Side chains at the interface of a nanobody and thiamine-triphosphatase

The target is thiamine-triphosphatase from the fungal group leotiomyceta, and the sequence used here may be a single domain of the protein. The site is built mainly from beta strands, whose side chains offer a mixture of acidic, basic, polar and hydrophobic groups.

Target sequence: MMLRSLPAFSGILEVERKFCSFAVQELTANNGTPRFQSIRSLGQWKIHDVYYDRSNLLSSAGVWIRQRNGQWEAKVKKGGNFTNSRFEELSDPRDISRCIRDLTGIESTEQQQFGLKCIASLSTIRKAWIADSEFRIVLDTMDFGHTVGEVELQQQANFRAAMGSSIEQQKQKRMQEMDDRIAKFMERYSWAFCPGEPKGKLTAYFERDTA

Starting nanobody (VHH): QVQLVESGGGLVQAGGSLRLSCAASGRSISGYSVGWFRQAPGKEREIVGAINARGTNTYYADSVRGRVTISRDYAQNTVYLQMNSLKPEDTAVYYCAAAKTSNLESAFFPAVWQYWGQGTQVTVSS

Here is the predicted structure of the unmutated complex.
Amino acid sequence: MMLRSLPAFSGILEVERKFCSFAVQELTANNGTPRFQSIRSLGQWKIHDVYYDRSNLLSSAGVWIRQRNGQWEAKVKKGGNFTNSRFEELSDPRDISRCIRDLTGIESTEQQQFGLKCIASLSTIRKAWIADSEFRIVLDTMDFGHTVGEVELQQQANFRAAMGSSIEQQKQKRMQEMDDRIAKFMERYSWAFCPGEPKGKLTAYFERDTA
Amino acid sequence: QVQLVESGGGLVQAGGSLRLSCAASGRSISGYSVGWFRQAPGKEREIVGAINARGTNTYYADSVRGRVTISRDYAQNTVYLQMNSLKPEDTAVYYCAAAKTSNLESAFFPAVWQYWGQGTQVTVSS
């Protein structure tokens, strides 16, 4: 009996870099040099996030599970550091269940909250833009006072295992290319972004009680 | 493996209404979010709005908010864009697209849309 197919991947890759705030009062085409090739406001968004874990089991493995405005999402960290992050995004509950089972051995369903407990609940006001047709710029202000921005790319990726190139190698190569594009974008438009050490929203959330 | 076909475009007077249809074939798009996009001559393609796979969330661009409604009919494998109070600025080729994500925040990234229709022309006369 012949093997009829090689392993395959179909999913959304996400790469992002954080920044502290804008260096300009408004993010428009006319506020710096060089100008954005295009920029369009996406408006202001109210976001409510509830994060789920089990005694840091998932986060220690680089997995974050949340409901955003009632919709389940998992982010699986694939590389980067605290200022530049690379994720595989999962939104199908079956894929999320499979991810959790593979890491923990827990067999559970969406209706059971995947056997997880709420660890954080926060609200965010997000301002968003699309620059140069593909880069999303956001500035998030959380209900506990923290502000952080992100420049991000997302894309659908479809890979098949091949001789000399594993699916994981293909993911890493694609995400490196995406990160390089974000880095070049932020360097080109450095007039827009304040320097500093940005802090992610979940890190700031847990630190809010220790100040 | 999914083909999307838009229909319902045409010429309409300013202030008028039009309903566009995005019919899917090849397989069900019930597990897909569907977006409507438009492109006027010499301009970039822009999102008009989107509906998630379950039909529980919608997004509408500020330029059309209050004038358009997206709905879906799972039995007919079709998504609709109802446009009211049309303006000459709404003149464009309108496209539908499908993405396998439940998260409409992803709708803003052009590279997440896996399937695209060929487009239908909407012309709004003054």

All structures and effects on binding described here come from computational prediction, with no laboratory measurement behind them. Residues are numbered sequentially along each chain, without an antibody numbering scheme.

The starting nanobody engages the target mostly through its third binding loop, CDR3, with further contacts from CDR2 and the framework. Every mutation is in the binder, and each mutant is compared with the working design, meaning the best sequence up to that point.

The first mutant changes N to D at position 57 in CDR2, where the asparagine only grazes target Q71. Affinity is expected to stay about the same, so the starting sequence remains the working design. The aspartate finds no stable partner, and there was probably little interaction to lose.

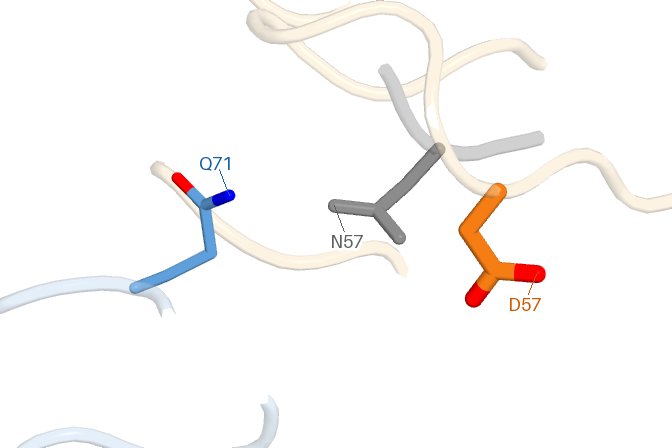
N to D at position 57 near target Q71, with the old side chain in gray, the new one in orange and target residues in blue. Only one of the repeated predictions is pictured each time, with dashes for its possible hydrogen bonds; some don't hold up in repeat predictions, and the text doesn't count them.

In CDR3, consider F to K at position 109. The phenylalanine lies against target R136, E152, L153 and Q154. This mutation is expected to reduce affinity greatly and is dropped. The lysine forms salt bridges with target E14, E89 and E152 and still touches R136 and Q154, but hydrogen bonds from binder S106 to target Q154 and from binder A111 to target Q156 disappear. The broad ring probably seats the loop in a way that a flexible, charged chain cannot.

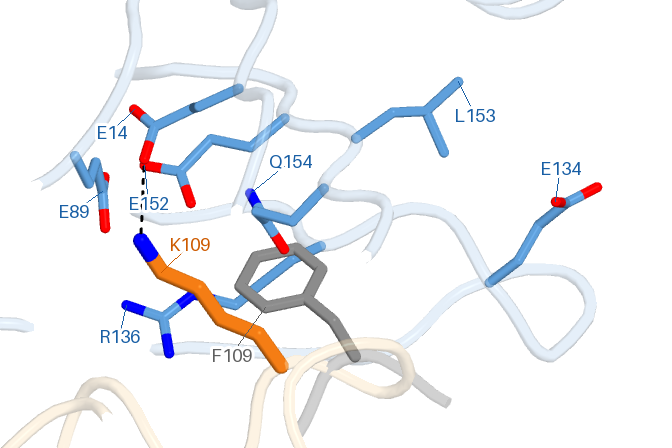
F to K at position 109, with target E14, E89, R136, E152, L153 and Q154.

Next door, F to Y at position 108 adds a hydroxyl to a ring resting on target L42, W45 and I130. The prediction is reduced affinity, and phenylalanine stays. Tyrosine touches the same residues, while elsewhere binder P110 leaves target E134 and binder T56 and S102 gain hydrogen bonds. These contacts give no clear explanation, though a hydroxyl may be costly to bury in such a hydrophobic patch.

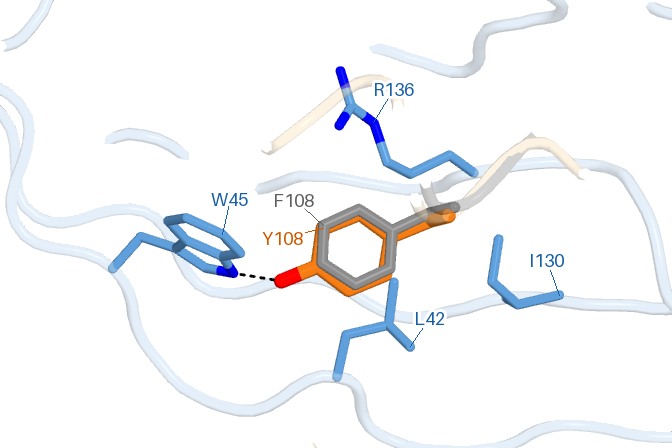
F to Y at position 108, with target L42, W45, I130 and R136.

The mutation S to N at position 102 alters a CDR3 residue whose backbone hydrogen bonds to target S91. It is expected to enhance affinity, and this mutant becomes the working design. Asparagine keeps the backbone bond and adds a hydrogen bond to target Q71, plausibly because its amide reaches farther than a serine hydroxyl. Binder T56 also bonds to that glutamine, and binder V112 settles against target I12.

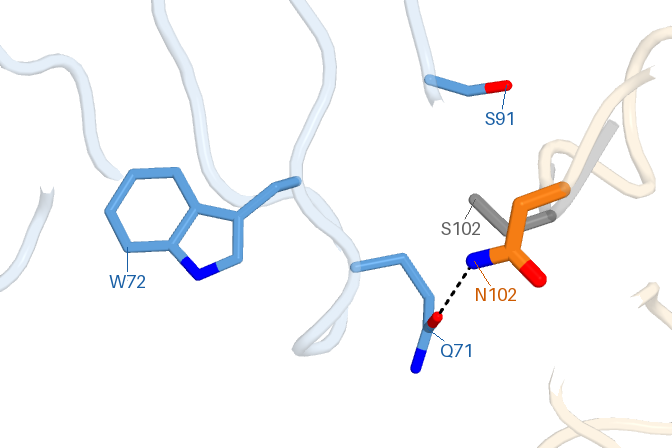
S to N at position 102, with target Q71, W72 and S91.

A double mutant in CDR3 combines N to D at position 103 with A to G at position 111. The asparagine hydrogen bonds to target E73 and E89, while the alanine touches target Q155 and pairs its backbone with that of Q156. Together the mutations are expected to reduce affinity sharply, and neither is kept. Aspartate holds no lasting contact, and glycine retains only the backbone bond. Repulsion from the target's glutamates and a floppier loop are both reasonable causes, but their shares cannot be separated.

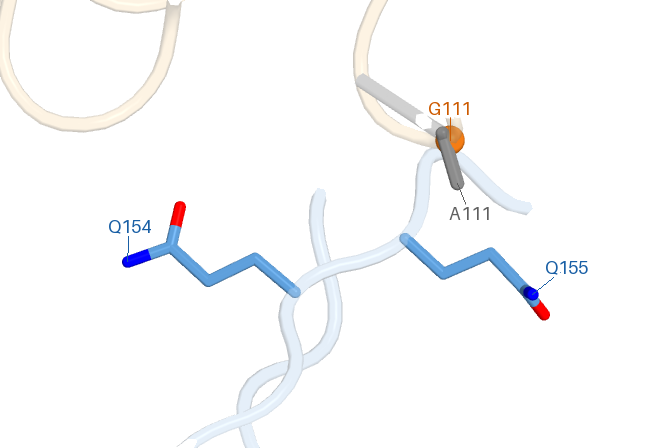
A to G at position 111, with target Q154 and Q155.

With L to V at position 104, a CDR3 side chain that has no regular contact with the target is shortened. Little change in affinity is expected, and leucine is retained. Valine likewise stays clear of the target. Nearby, binder E105 gains contact with target W45 and loses its salt bridge to R68, among other shifts that may roughly cancel.

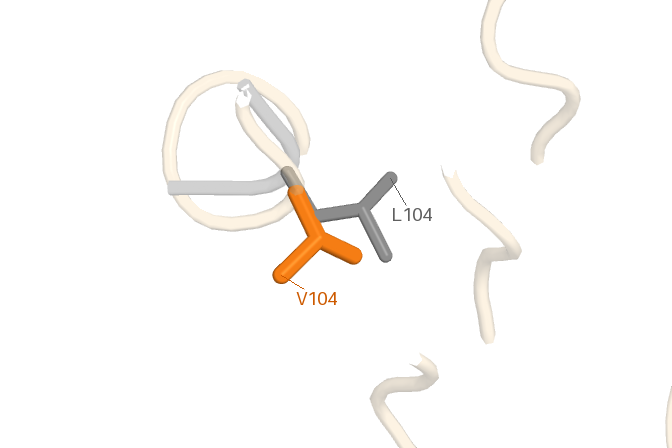
L to V at position 104, with no target residue near enough to draw.

Another CDR3 pair is N to R at position 103 and A to V at position 107. The asparagine bonds to target E73 and E89, whereas the alanine has no consistent partner. This combination is expected to enhance affinity, so both mutations enter the working design. Arginine makes salt bridges with target E14, E73 and E89, though it also comes close to the like charges of target R66, R68 and R136. Valine makes no sustained contact. A positive charge may suit the acidic cluster, but the gain belongs to the pair and cannot be assigned to either member.

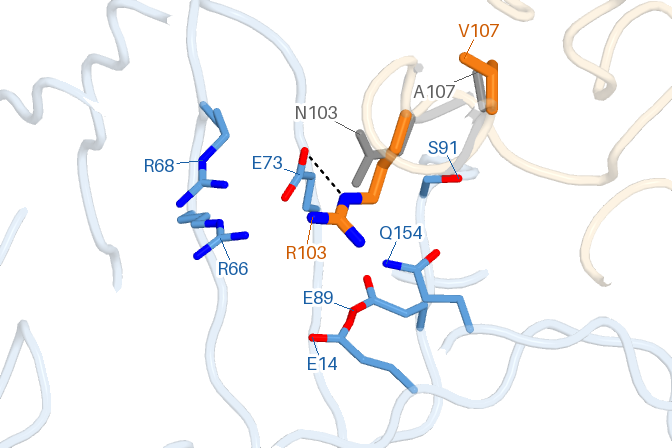
N to R at position 103 and A to V at position 107, with target E14, R66, R68, E73 and E89.

Now take S to Y at position 106, where the CDR3 serine hydrogen bonds to target Q154. The substitution is expected to reduce affinity and is set aside. Tyrosine leans on that glutamine and bonds instead to target E14 and E89. Meanwhile binder R103 loses its packing against target E89, and binder E105 loses its salt bridge to target R126. The bulky ring seems to win its contacts at its neighbors' expense.

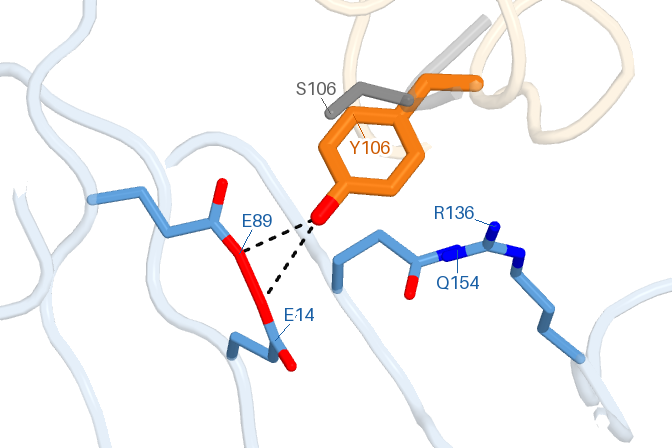
S to Y at position 106, with target E14, E89, R136 and Q154.

Back in CDR2, N to D at position 52 replaces a residue that just brushes target Q71. Lower affinity is predicted, so asparagine remains. The aspartate's contact is equally faint, but binder N102 loses its hydrogen bond to target Q71. The added charge may disturb the polar network around that glutamine, which would make the cost an indirect one.

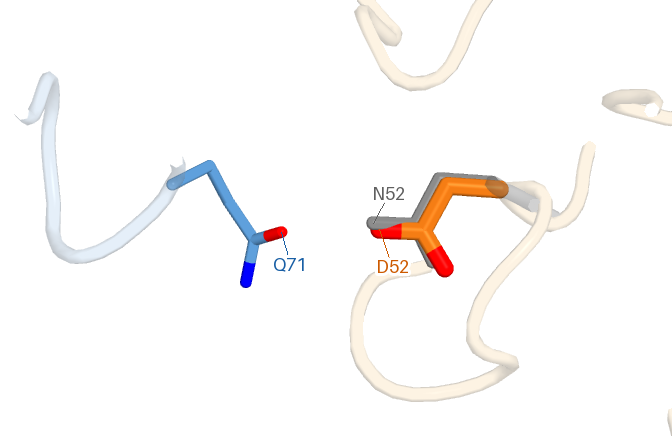
N to D at position 52, with target Q71.

The next mutant carries T to N at position 101 and S to T at position 106, both in CDR3. The original threonine sits against target I12, and the serine bonds to target Q154. A large reduction in affinity is expected, and the working design is unchanged. Binder N101 only skims target I12 and S91, while binder T106 preserves the hydrogen bond. Lost nonpolar contact at 101 could be responsible, as could crowding by the extra methyl group at 106.

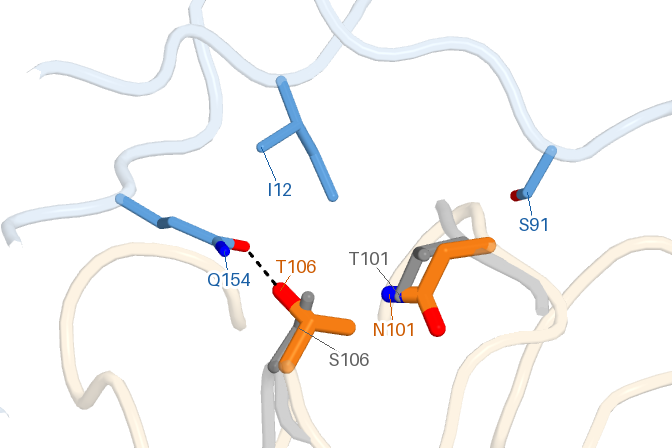
T to N at position 101 and S to T at position 106, with target I12, S91 and Q154.

Changing E to G at position 105 removes a CDR3 side chain that forms salt bridges with target R68 and R126 while lying near the negative charge of target E73. This is expected to reduce affinity, and glutamate keeps its place. Glycine offers only a backbone hydrogen bond to target R136, and binder F108 comes away from target W45. The salt bridges appear to outweigh the nearby repulsion, and glycine may also loosen the loop.

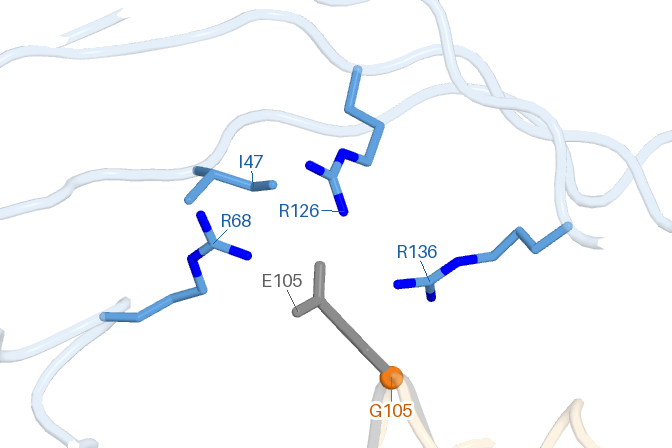
E to G at position 105, with target I47, R68, R126 and R136.

Farther along CDR3 comes W to L at position 113, where the tryptophan has no persistent contact with the target. The mutation is expected to enhance affinity and joins the working design. Leucine does not engage the target either. However, binder framework residue E44 gains a salt bridge with target R40, binder E46 rests against the same arginine, and binder Y59 bonds to the backbone of target L42. Binder Q114 gives up a hydrogen bond to target N158. Perhaps the smaller side chain lets the body of the nanobody sit more favorably on the target.

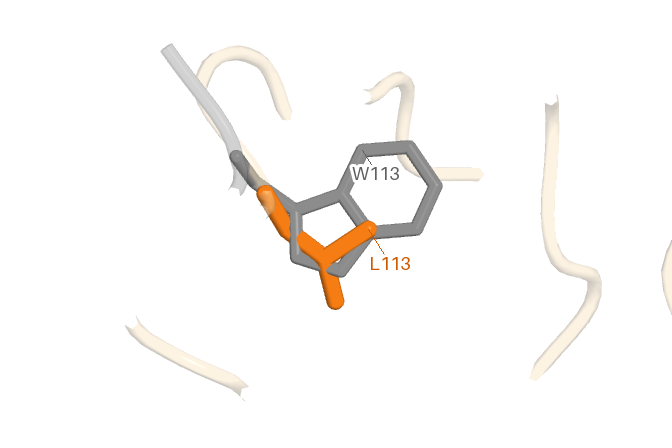
W to L at position 113, with no target residue near enough to draw.

The mutation R to S at position 103 takes away the arginine that bridges to target E14, E73 and E89 amid the positive charges of target R66, R68, K75 and R136. Predicted affinity is about the same, and arginine is carried on. Serine simply hydrogen bonds to target E73. The arginine's attractions may be largely offset by repulsion, a reason for caution in crediting its salt bridges with the earlier gain.

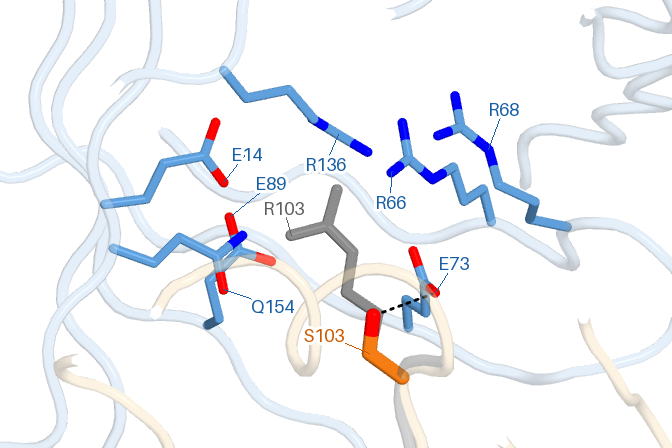
R to S at position 103, with target E14, R66, R68, E73, E89 and R136.

In CDR2, R to K at position 54 exchanges a residue that forms a salt bridge with target E110. Affinity is expected to hold steady, leaving the working design as it is. Lysine makes the same bridge, which suggests that either positive group can serve here.

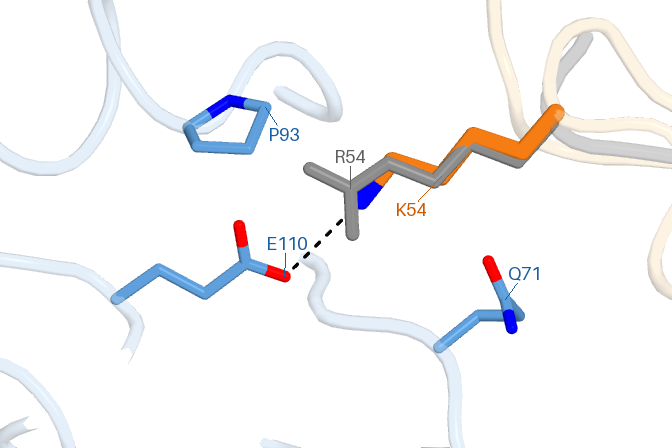
R to K at position 54, with target Q71, P93 and E110.

For P to L at position 110, the residue replaced is a CDR3 proline nestled against target S133 and E134. No appreciable effect on affinity is expected, and proline stays. Leucine makes only glancing contact with target S133, so the proline's packing probably contributes little.

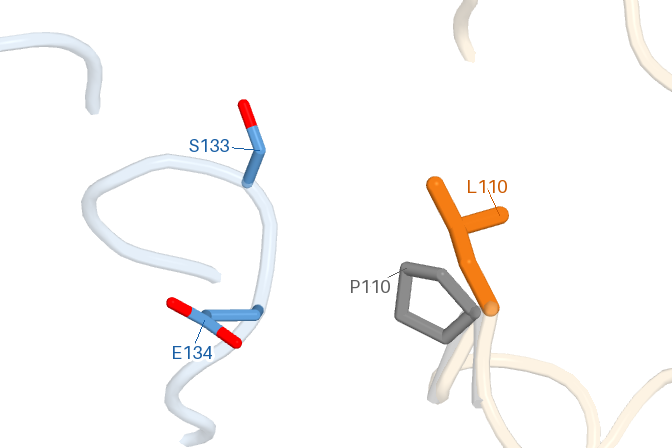
P to L at position 110, with target S133 and E134.

A related mutant joins P to I at position 110 with A to S at position 111. The proline contacts target S133 and E134, and the alanine touches target Q155 and shares a backbone hydrogen bond with Q156. The pair is expected to leave affinity much as it is and is not adopted. Isoleucine scarcely reaches target S133, while serine maintains the alanine's interactions. This stretch may tolerate substitution when residue 111 keeps both its packing and its backbone bond.

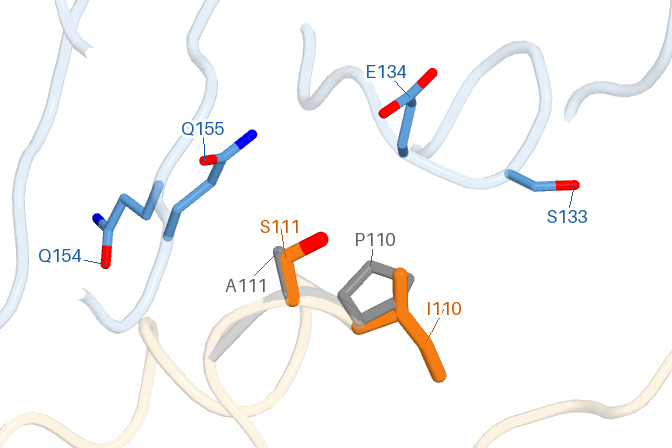
P to I at position 110 and A to S at position 111, with target S133, E134, Q154 and Q155.

The best design overall carries S to N at position 102, N to R at position 103, A to V at position 107 and W to L at position 113. Together these are expected to enhance affinity greatly over the start, and the interface is predicted with confidence.

Final sequence: QVQLVESGGGLVQAGGSLRLSCAASGRSISGYSVGWFRQAPGKEREIVGAINARGTNTYYADSVRGRVTISRDYAQNTVYLQMNSLKPEDTAVYYCAAAKTNRLESVFFPAVLQYWGQGTQVTVSS

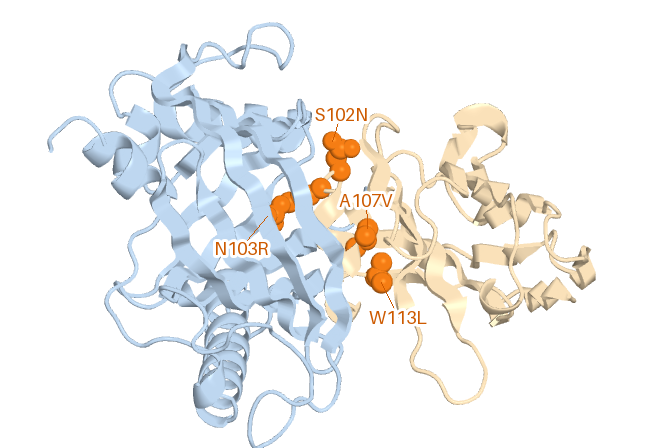
The whole final complex, with the target in pale blue, the binder in pale orange and the side chains that differ from the start as orange spheres.

For this target, the predictions favor an interface carried by CDR3. They prefer phenylalanine at binder position 108 against target L42 and W45, phenylalanine at 109 against target R136 and E152 to Q154, and glutamate at 105 among the target's arginines. Around these, they favor asparagine at 102 reaching target Q71, a small serine at 106 bonding to target Q154, and leucine over tryptophan at 113. Support for threonine at 101, valine at 107 and alanine or serine at 111 is less direct, since it comes from double mutants. Arginine and serine do about equally well at 103, and positions 54, 57, 104 and 110 accept the alternatives tried.

The changes to avoid in the binder, according to the predictions, are lysine at 109, tyrosine at 106 or 108, glycine at 105 and aspartate at 52, along with the pairings of D103 with G111 and N101 with T106. New salt bridges and hydrogen bonds do not by themselves raise predicted affinity, so each should be weighed against the charges around it and the contacts it displaces.